Q: What chemical problem does this site pose?

A: The target, a CRISPR-associated ring nuclease from Halococcus sp. PRR34, presents a largely hydrophobic helical surface beside loops rich in threonines, basic side chains and backbone polar groups. A binder has to cover the greasy part while offering partners to any polar groups it shields from water. All structures and outcomes here are computed, and none is measured.

Q: The target sequence, possibly one domain of the protein, is: MVTGWVTNGTTTLEAIVNPINAACHKGFVPDRLYIIENPKVTDEVARAVDLATEIVDAYEGDELDIRITSIDSELDFDRLYAHTREAIEEVHEDDGEVAVDFTPGRKFMSALAFATGMRYDADHVYYFYLEDTPRGRLYPSIPRTKSRLYDFTEVL

The starting design, a 64-residue minibinder, is: MTIEEIAKKLLELLSKTFSERTAEIVVEIFLSPDDDDDDDDDDDDEDDIQAIGEYFLKWLESLQ

The two are predicted to dock like this:
């Protein structure tokens, strides 16, 4: 069964990878990563996909299939909407389960990812909440009492 | 438009395309103060909530 992960590119590397790591720890290990980027975040996305690949490998997943969508403007709502919708549809066409992660990105990106994930029946809609932790910390170094991975498909 | 007017229109338009519950949460996201409970992302001083919110409303209208 294919497992998909849909996320947004951002300048904050840990916002991309920590939710993936938390989900792996709870038993959802992605086979496919869909990530959207704009020119401001290309370097960070490159580093994030390398690290996400290492995380999935550490949880004994299959080799992570990286699907990058590049857009010219972070305010291209049509492309942001299509990115999440099409990833959900593609994974479901392959009889898979898909998680939409709305942790990374500006408020509009997060809001749109959340709304699209809920509307198109993503199997999980995740938000990684982090309490009183310095910036730049990766998941293995964060105390378990200081983080939570919320799944909005379970609480709504 | 004021922030309040944007929020009210967001709720109205989002409820037509998405569920009312989803619309409420999206409005909460737009109105929330930036805090330190998640990893910092691109919420910087370039983020004009009023102007970007009006642009997002325009996009939502195009979906109707």
């Amino acid at each position: 069964m294919v497992t998909g992960w849909v996320t947004n590119g951002t300048t904050t590397l840990e916002a991309i990878v920590n939710p993936i790591n938390a989900a792996c720890h709870k038993g959802f290990v992605p086979d496919r990563l869909y990530i959207i980027e704009n020119p401001k975040v290309t370097d960070e996305v490159a580093r994030a996909v390398d690290l996400a690949t290492e995380i999935v490998d550490a949880y004994e997943g299959d080799e992570l299939d990286i699907r990058i969508t590049s857009i010219d403007s972070e305010l291209d709502f049509d492309r942001l909407y299509a990115h999440t919708r099409e990833a959900i549809e593609e994974v479901h066409e392959d009889d898979g389960e898909v998680a939409v992660d709305f942790t990374p990105g500006r408020k509009f990106m997060s809001a749109l990812a959340f709304a699209t994930g809920m509307r198109y029946d993503a199997d999980h809609v995740y938000y990684f909440y982090l309490e009183d932790t310095p910036r730049g910390r990766l998941y293995p170094s964060i105390p378990r009492t200081k983080s939570r991975l919320y799944d909005f498909t379970e609480v709504l | 438009m004021t922030i309040e007017e944007i929020a009210k229109k967001l709720l109205e338009l989002l409820s037509k395309t998405f569920s009312e519950r989803t619309a409420e949460i999206v409005v909460e996201i737009f109105l929330s103060p930036d805090d330190d409970d998640d990893d910092d992302d691109d919420d910087d001083d370039e983020d004009d909530i009023q102007a970007i919110g009006e642009y997002f409303l325009k996009w939502l209208e195009s979906l109707q």

How do they meet?

A: The binder's second helix lies across the target's Phe108, Ala111, Phe114 and Ala115, and its third covers the target's Leu75, Phe77 and Tyr81. A long, aspartate-rich loop joins these two helices. Each step makes a replacement in the running best, which is initially the starting design.

Q: What does Asp37→His do in the binder's loop?

A: It makes no clear difference in silico. The aspartate only grazes the target's Tyr127 and Leu130, whereas histidine rests against Tyr129 and pairs its backbone with that of Leu130. The binder's Asp40 also gains contacts, but these bring no predicted advantage, and Asp37 stays.

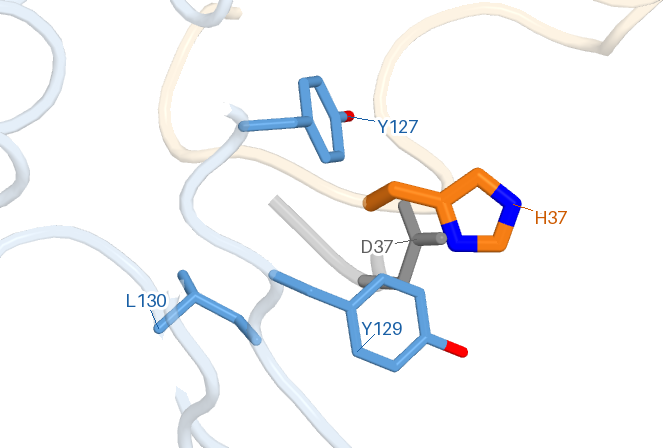
Asp37→His near the target's Tyr127, Tyr129 and Leu130, with the old side chain gray, the new one orange and target residues blue. Throughout, dashed lines are the polar contacts of just the one model drawn; the text goes by what most predictions agree on, which may be fewer bonds.

Q: And Asp39→Asn, further along the loop?

A: The calculation rates it level with the running best. Aspartate brushes the target's Thr12. Asparagine, similar in size but neutral, hydrogen-bonds to the backbone of the target's Phe128 and touches Phe128 and Leu130. Removing the charge is evidently not enough here, and the replacement is dropped.

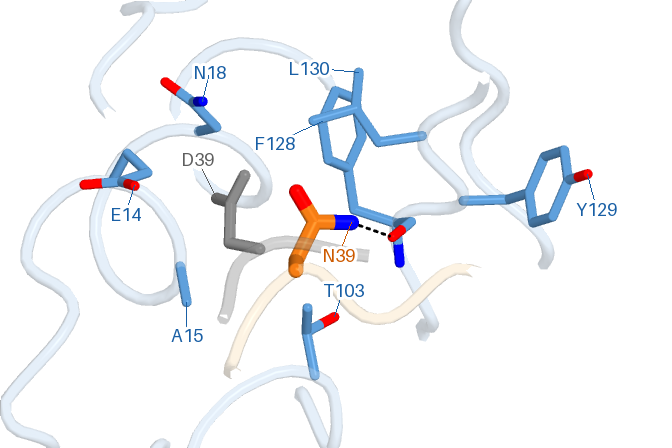
Asp39→Asn among target residues including Asn18, Phe128 and Leu130.

Q: What about reversing a loop charge with Asp38→Lys?

A: Predicted stability is essentially unchanged. Aspartate hydrogen-bonds to the target's Tyr127. Lysine still lies against that ring but bonds instead to the target's Ser110 and the backbone of Thr103 and Gly105. The new bonds may only repay the cost of taking a charged amine out of water. Asp38 remains.

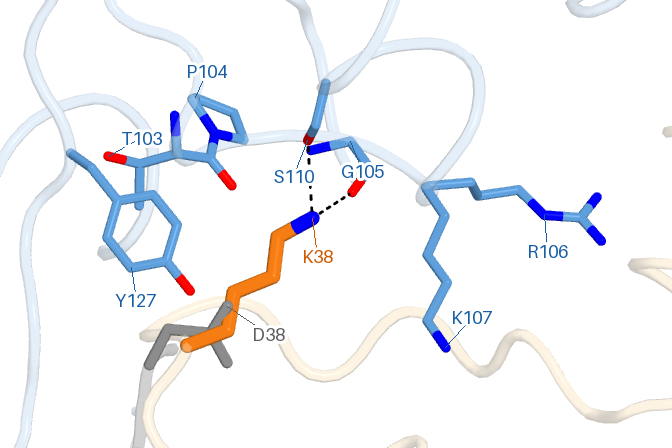
Asp38→Lys with the target's Thr103, Gly105, Ser110 and Tyr127.

Q: How does Ile52→Val fare in the third helix?

A: It is neither favored nor disfavored by the calculation. Valine is one carbon smaller yet meets the same target residues, Leu75 and Phe108, so either branched hydrophobe seems adequate. Elsewhere, the binder's Phe30 loses touch with the target's Ala111. Isoleucine is retained.

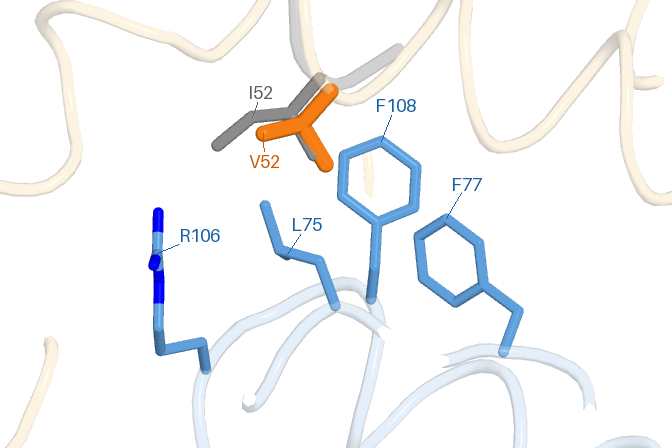
Ile52→Val beside the target's Leu75, Phe77 and Phe108.

Q: And Asp47→Glu, in the same helix?

A: The prediction hardly moves. Neither acid makes lasting contact with the target, so the longer side chain has nothing apparent to gain, and it is not adopted.

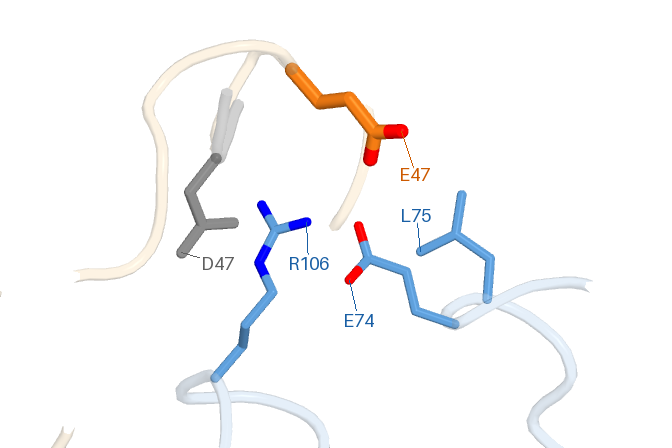
Asp47→Glu near the target's Glu74, Leu75 and Arg106, with the old binder laid onto the new pose.

Q: What happens with Ser32→Gly, where the loop begins?

A: The two versions tie in silico. This position hydrogen-bonds to the target's Lys107 through its backbone, which glycine can do as well as serine. The binder's Val26 and Ile29 adjust their contacts without net effect, and serine stays.

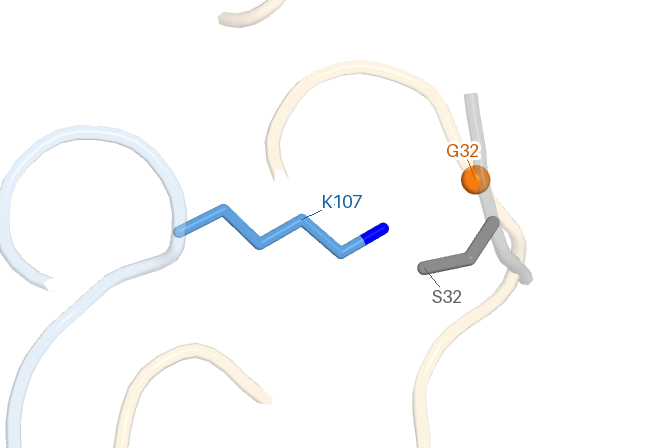
Ser32→Gly next to the target's Lys107.

Q: How about Glu46→Lys, at the start of the third helix?

A: It has no appreciable predicted effect. Neither side chain settles against the target, which probably explains why reversing the charge matters so little. The running best is unchanged.

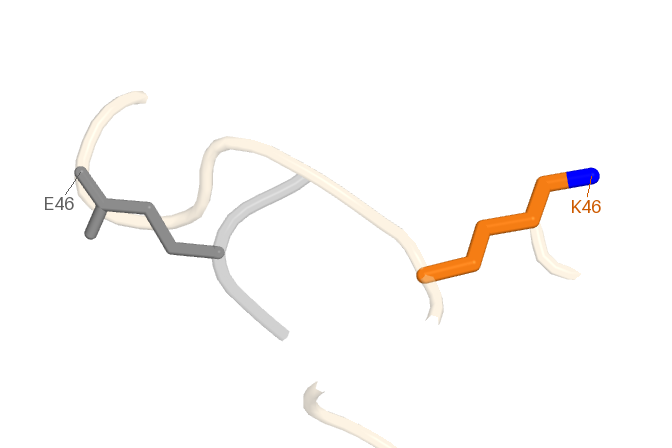
Asp-rich loop aside, this view shows Glu46→Lys, with the old binder laid onto the new pose and no target residue close enough to draw.

Q: What if the loop takes Asp38→Ala?

A: The calculation is indifferent. Alanine gives up the hydrogen bond to the target's Tyr127 and scarcely reaches the ring, while the binder's Asp44 forms a salt bridge with the target's Arg106. With acid, base and methyl all comparable, position 38 looks tolerant. Aspartate is kept.

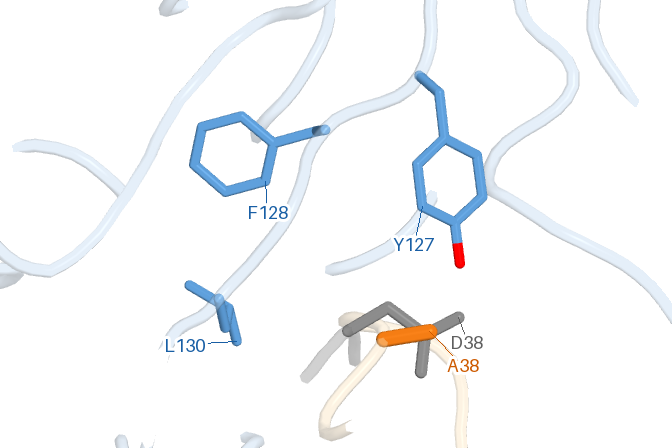
Asp38→Ala near the target's Tyr127, Phe128 and Leu130.

Q: What does Thr22→Val do in the second helix?

A: It performs on a par with the running best in silico. Valine has threonine's shape, with a methyl in place of the hydroxyl. It keeps the contacts with the target's Phe114 and Ala115 and adds Met118. The hydroxyl seems dispensable, but threonine stays.

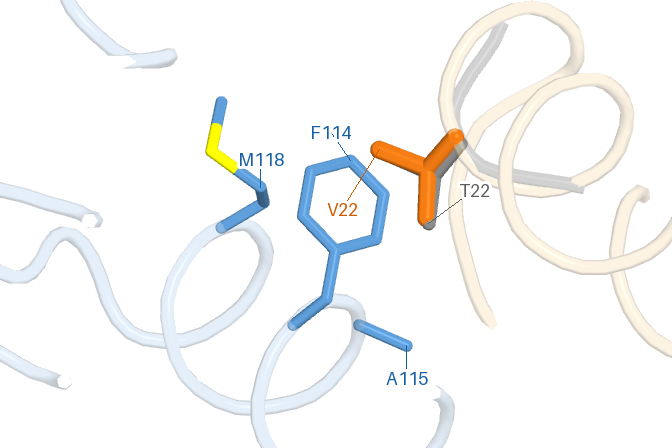
Thr22→Val against the target's Phe114, Ala115 and Met118.

Q: And Thr22→Leu?

A: This is disfavored by the calculation and rejected. Threonine sits against the target's Phe114 and Ala115, but with leucine the complex cannot be modelled reliably, so the new contacts are unknown. Leucine branches one carbon further from the backbone than threonine or valine, and that shape may fit poorly here.

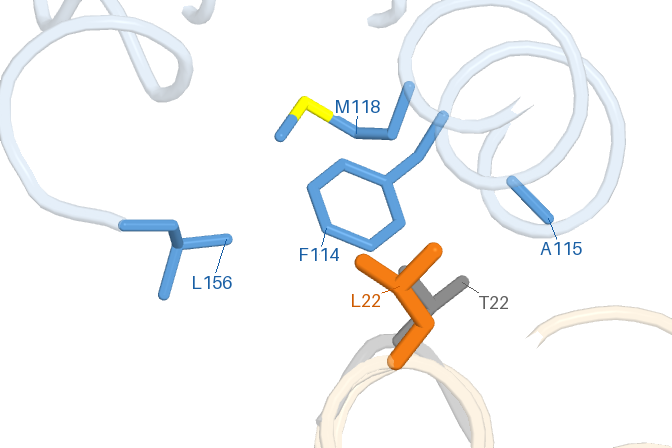
Thr22→Leu with the target's Phe114, Ala115, Met118 and Leu156.

Q: What comes of Phe56→Met, in the third helix?

A: It outperforms the running best in silico by a large margin and is carried forward. Both side chains lie against the target's Phe77. The binder's Phe30 loses contact with the target's Ala111, but that also happens in neutral steps, so the contacts do not explain the gain. Possibly a flexible thioether fits against Phe77 more easily than a rigid ring does.

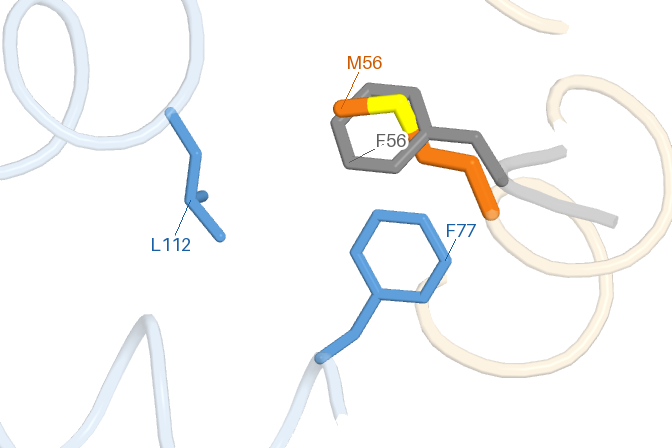
Phe56→Met beside the target's Phe77 and Leu112.

Q: With Met56 in place, how does Asp44→Glu fare in the loop?

A: Predicted stability stays about the same. Aspartate forms a salt bridge with the target's Arg106, while glutamate finds no regular partner and the binder's Asp41 gains a hydrogen bond to the target's Thr10. The bridge may be worth little, as is common where water competes for charges. Asp44 remains.

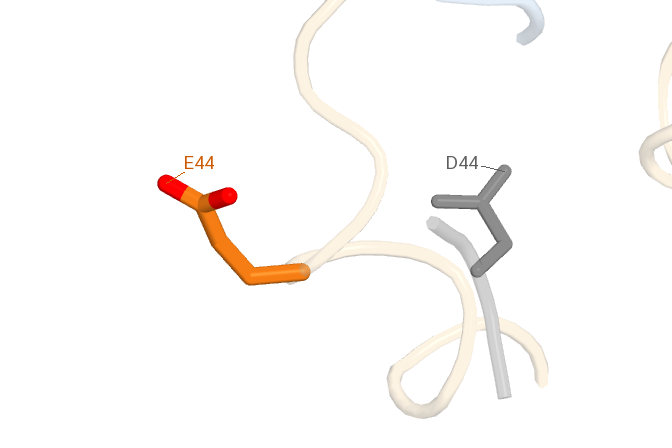
Asp44→Glu, with the old binder laid onto the new pose and no target residue near enough to appear.

Q: And Val26→Met, in the second helix?

A: The calculation shows no real preference. Valine touches the target's Ala111, and methionine extends to Leu112 and Ala115 as well. The binder's Ile29 and Met56 gain contacts, while its Trp59 rests less on the target's Asp78. There seems to be room for a longer hydrophobe but no reward, so valine stays.

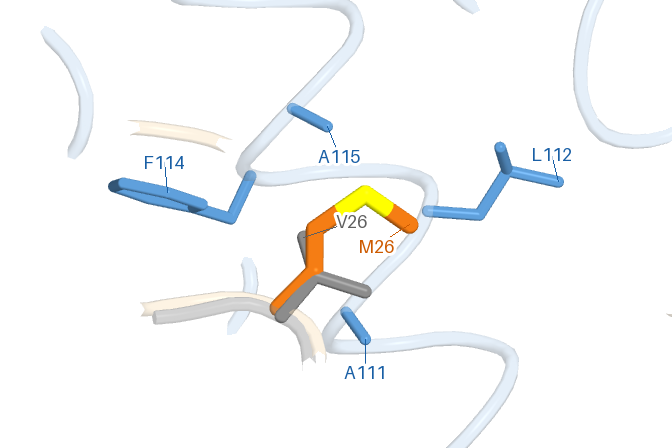
Val26→Met among the target's Ala111, Leu112, Phe114 and Ala115.

Q: What about Thr22→Ile?

A: It comes out even in silico and is not kept. Isoleucine trades threonine's contact with the target's Phe114 for Met118 and Arg119, retaining Ala115. Like threonine and valine, it branches at the beta carbon. Since it is as large as leucine, shape may matter more than size here, although leucine is assessed without Met56.

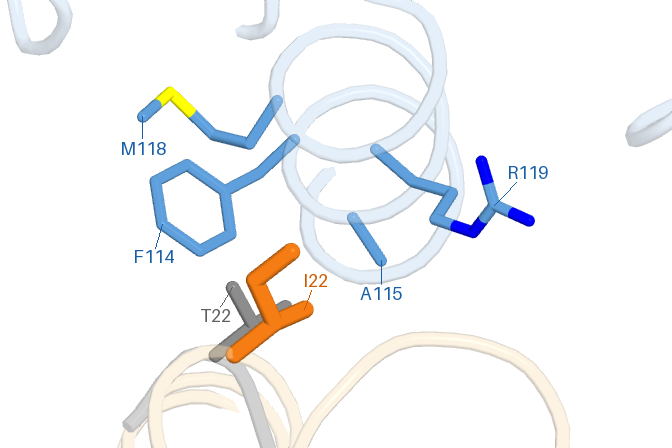
Thr22→Ile with the target's Phe114, Ala115, Met118 and Arg119.

Q: How does the loop respond to Asp39→Gln?

A: The replacement is predicted to stabilize the complex and joins the running best. Aspartate touches the target's Thr12 and bonds to it through the binder's backbone. Glutamine instead nestles among the target's Glu14, Ala15, Thr103, Phe128 and Leu130 and hydrogen-bonds to Asn18. Nearby, the binder's Asp35, Asp37 and Asp38 gain hydrogen bonds to the target's Arg135, Leu130 and Tyr127, respectively.

A neutral amide plausibly suits a pocket containing a glutamate better than an acid does. Asparagine is also neutral and brings no gain, so glutamine's extra reach probably matters, though that comparison too spans the change at position 56.

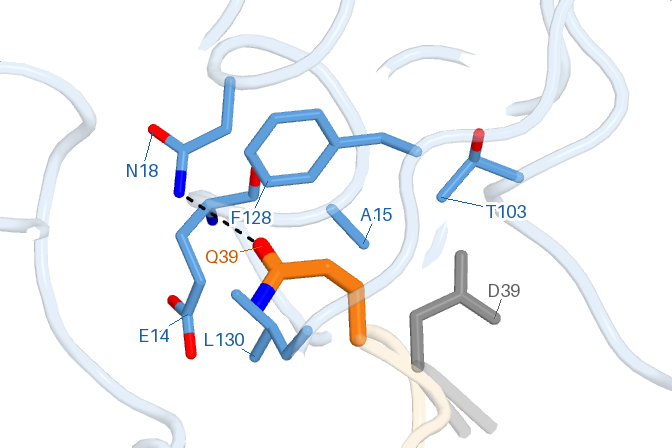
Asp39→Gln among the target's Glu14, Ala15, Asn18, Thr103, Phe128 and Leu130, with the old binder laid onto the new pose.

Q: What does Tyr55→Glu do in the third helix?

A: It is favored by the calculation and enters the running best. Tyrosine leans on the target's Leu75, whereas glutamate only skims Leu75 and Phe77. The binder's Asp37 gains contact with the target's Leu130, but the contacts offer no clear explanation. Glutamate may simply suit a partly exposed helical position better than a bulky ring.

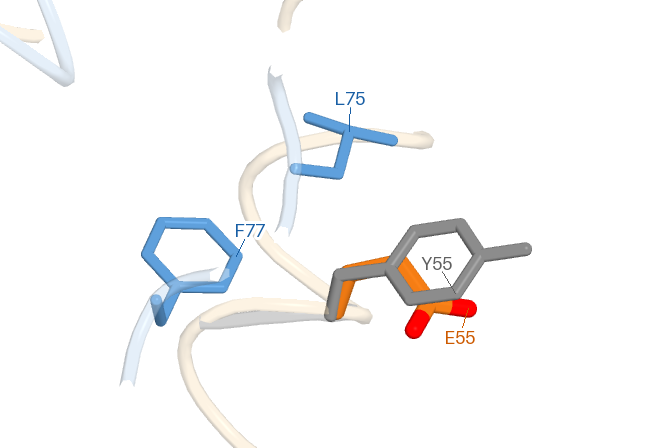
Tyr55→Glu near the target's Leu75 and Phe77.

Q: And Asp42→Tyr, in the loop?

A: There is no net predicted change. Aspartate hydrogen-bonds to the target's Thr10 and Thr11 and touches Arg106. Tyrosine covers those residues plus the target's Val41, Gly105 and Met109, and bonds to its Asn38 and Glu74. However, the binder's Asp37 lets go of the target's Leu130, and its Ile29 leaves Phe114. Gains and losses may cancel, and Asp42 stays.

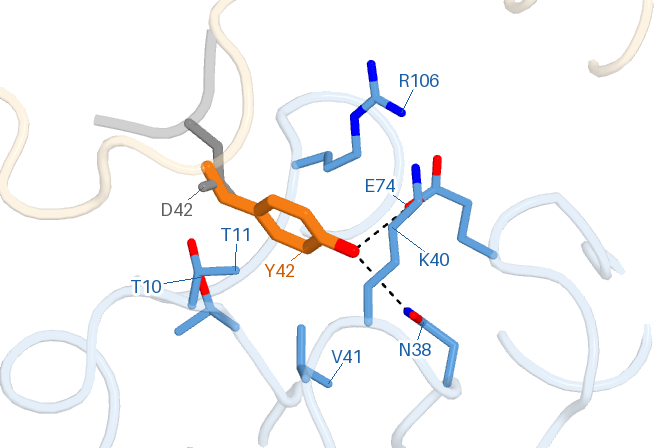
Asp42→Tyr with target residues including Thr10, Thr11, Asn38, Glu74 and Arg106.

Q: How does Asp44→Glu fare now that Gln39 and Glu55 are present?

A: Again the calculation finds little difference. The salt bridge to the target's Arg106 disappears with nothing in its place, supporting the inference that it contributes little. The replacement is not taken up.

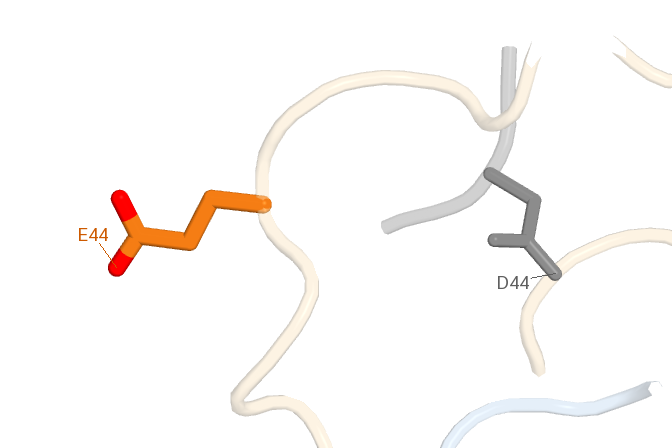
Asp44→Glu, with the old binder laid onto the new pose and no target residue within drawing range.

Q: What about Asp41→Pro, also in the loop?

A: It matches the running best in silico. Both residues rest against the target's Arg135. With proline, which restricts the backbone, the binder's Asp42 gains a hydrogen bond to the backbone of the target's Lys107, but Gln39 loses its bond to the target's Asn18. This may be an even trade, and aspartate is retained.

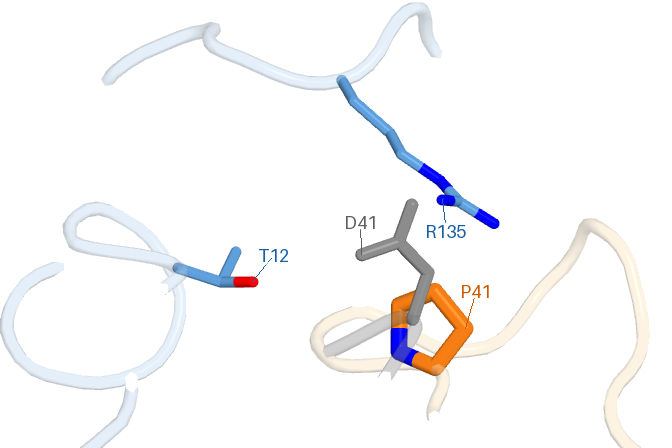
Asp41→Pro near the target's Thr12 and Arg135.

Q: Which design is best overall?

A: The one with Asp39→Gln + Tyr55→Glu + Phe56→Met. It far outperforms the starting design in silico, and its interface is modelled with confidence. Its sequence is: MTIEEIAKKLLELLSKTFSERTAEIVVEIFLSPDDDDDQDDDDDDEDDIQAIGEEMLKWLESLQ

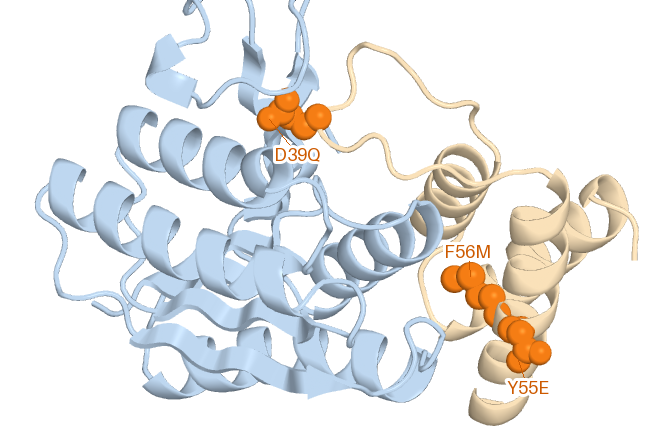
The whole final complex, with the target pale blue, the binder pale orange and the side chains that differ from the start as orange spheres.

Q: What does this target want from a binder?

A: The predictions favor a well-fitted hydrophobic core. The binder's Phe18, Thr22, Ile25, Val26, Ile29 and Phe30 cover the target's helical face from Phe108 to Arg119, while its Ile52, Met56 and Trp59 cover the target's Leu75, Phe77, Tyr81 and Leu112. Methionine is strongly preferred to phenylalanine at binder position 56, and glutamate to tyrosine, by a smaller margin, at 55. Position 22 accepts beta-branched side chains, 26 takes valine or methionine, and 52 takes isoleucine or valine.

In the loop, the predictions favor a long, neutral amide at binder position 39, reaching the target's Asn18. Around it, the binder's Asp37 pairs with the backbone of the target's Leu130, Asp40 and Asp42 bond to the target's Thr10, and Asp34, Asp44 and Asp48 meet the target's Lys107 or Arg106. Binder positions 38, 44, 46 and 47 tolerate the replacements tried.

The calculations argue against leucine at 22 and against keeping the original aromatic rings at 55 and 56. They also caution against adding contacts for their own sake, since several replacements touch more of the target with no gain in predicted binding.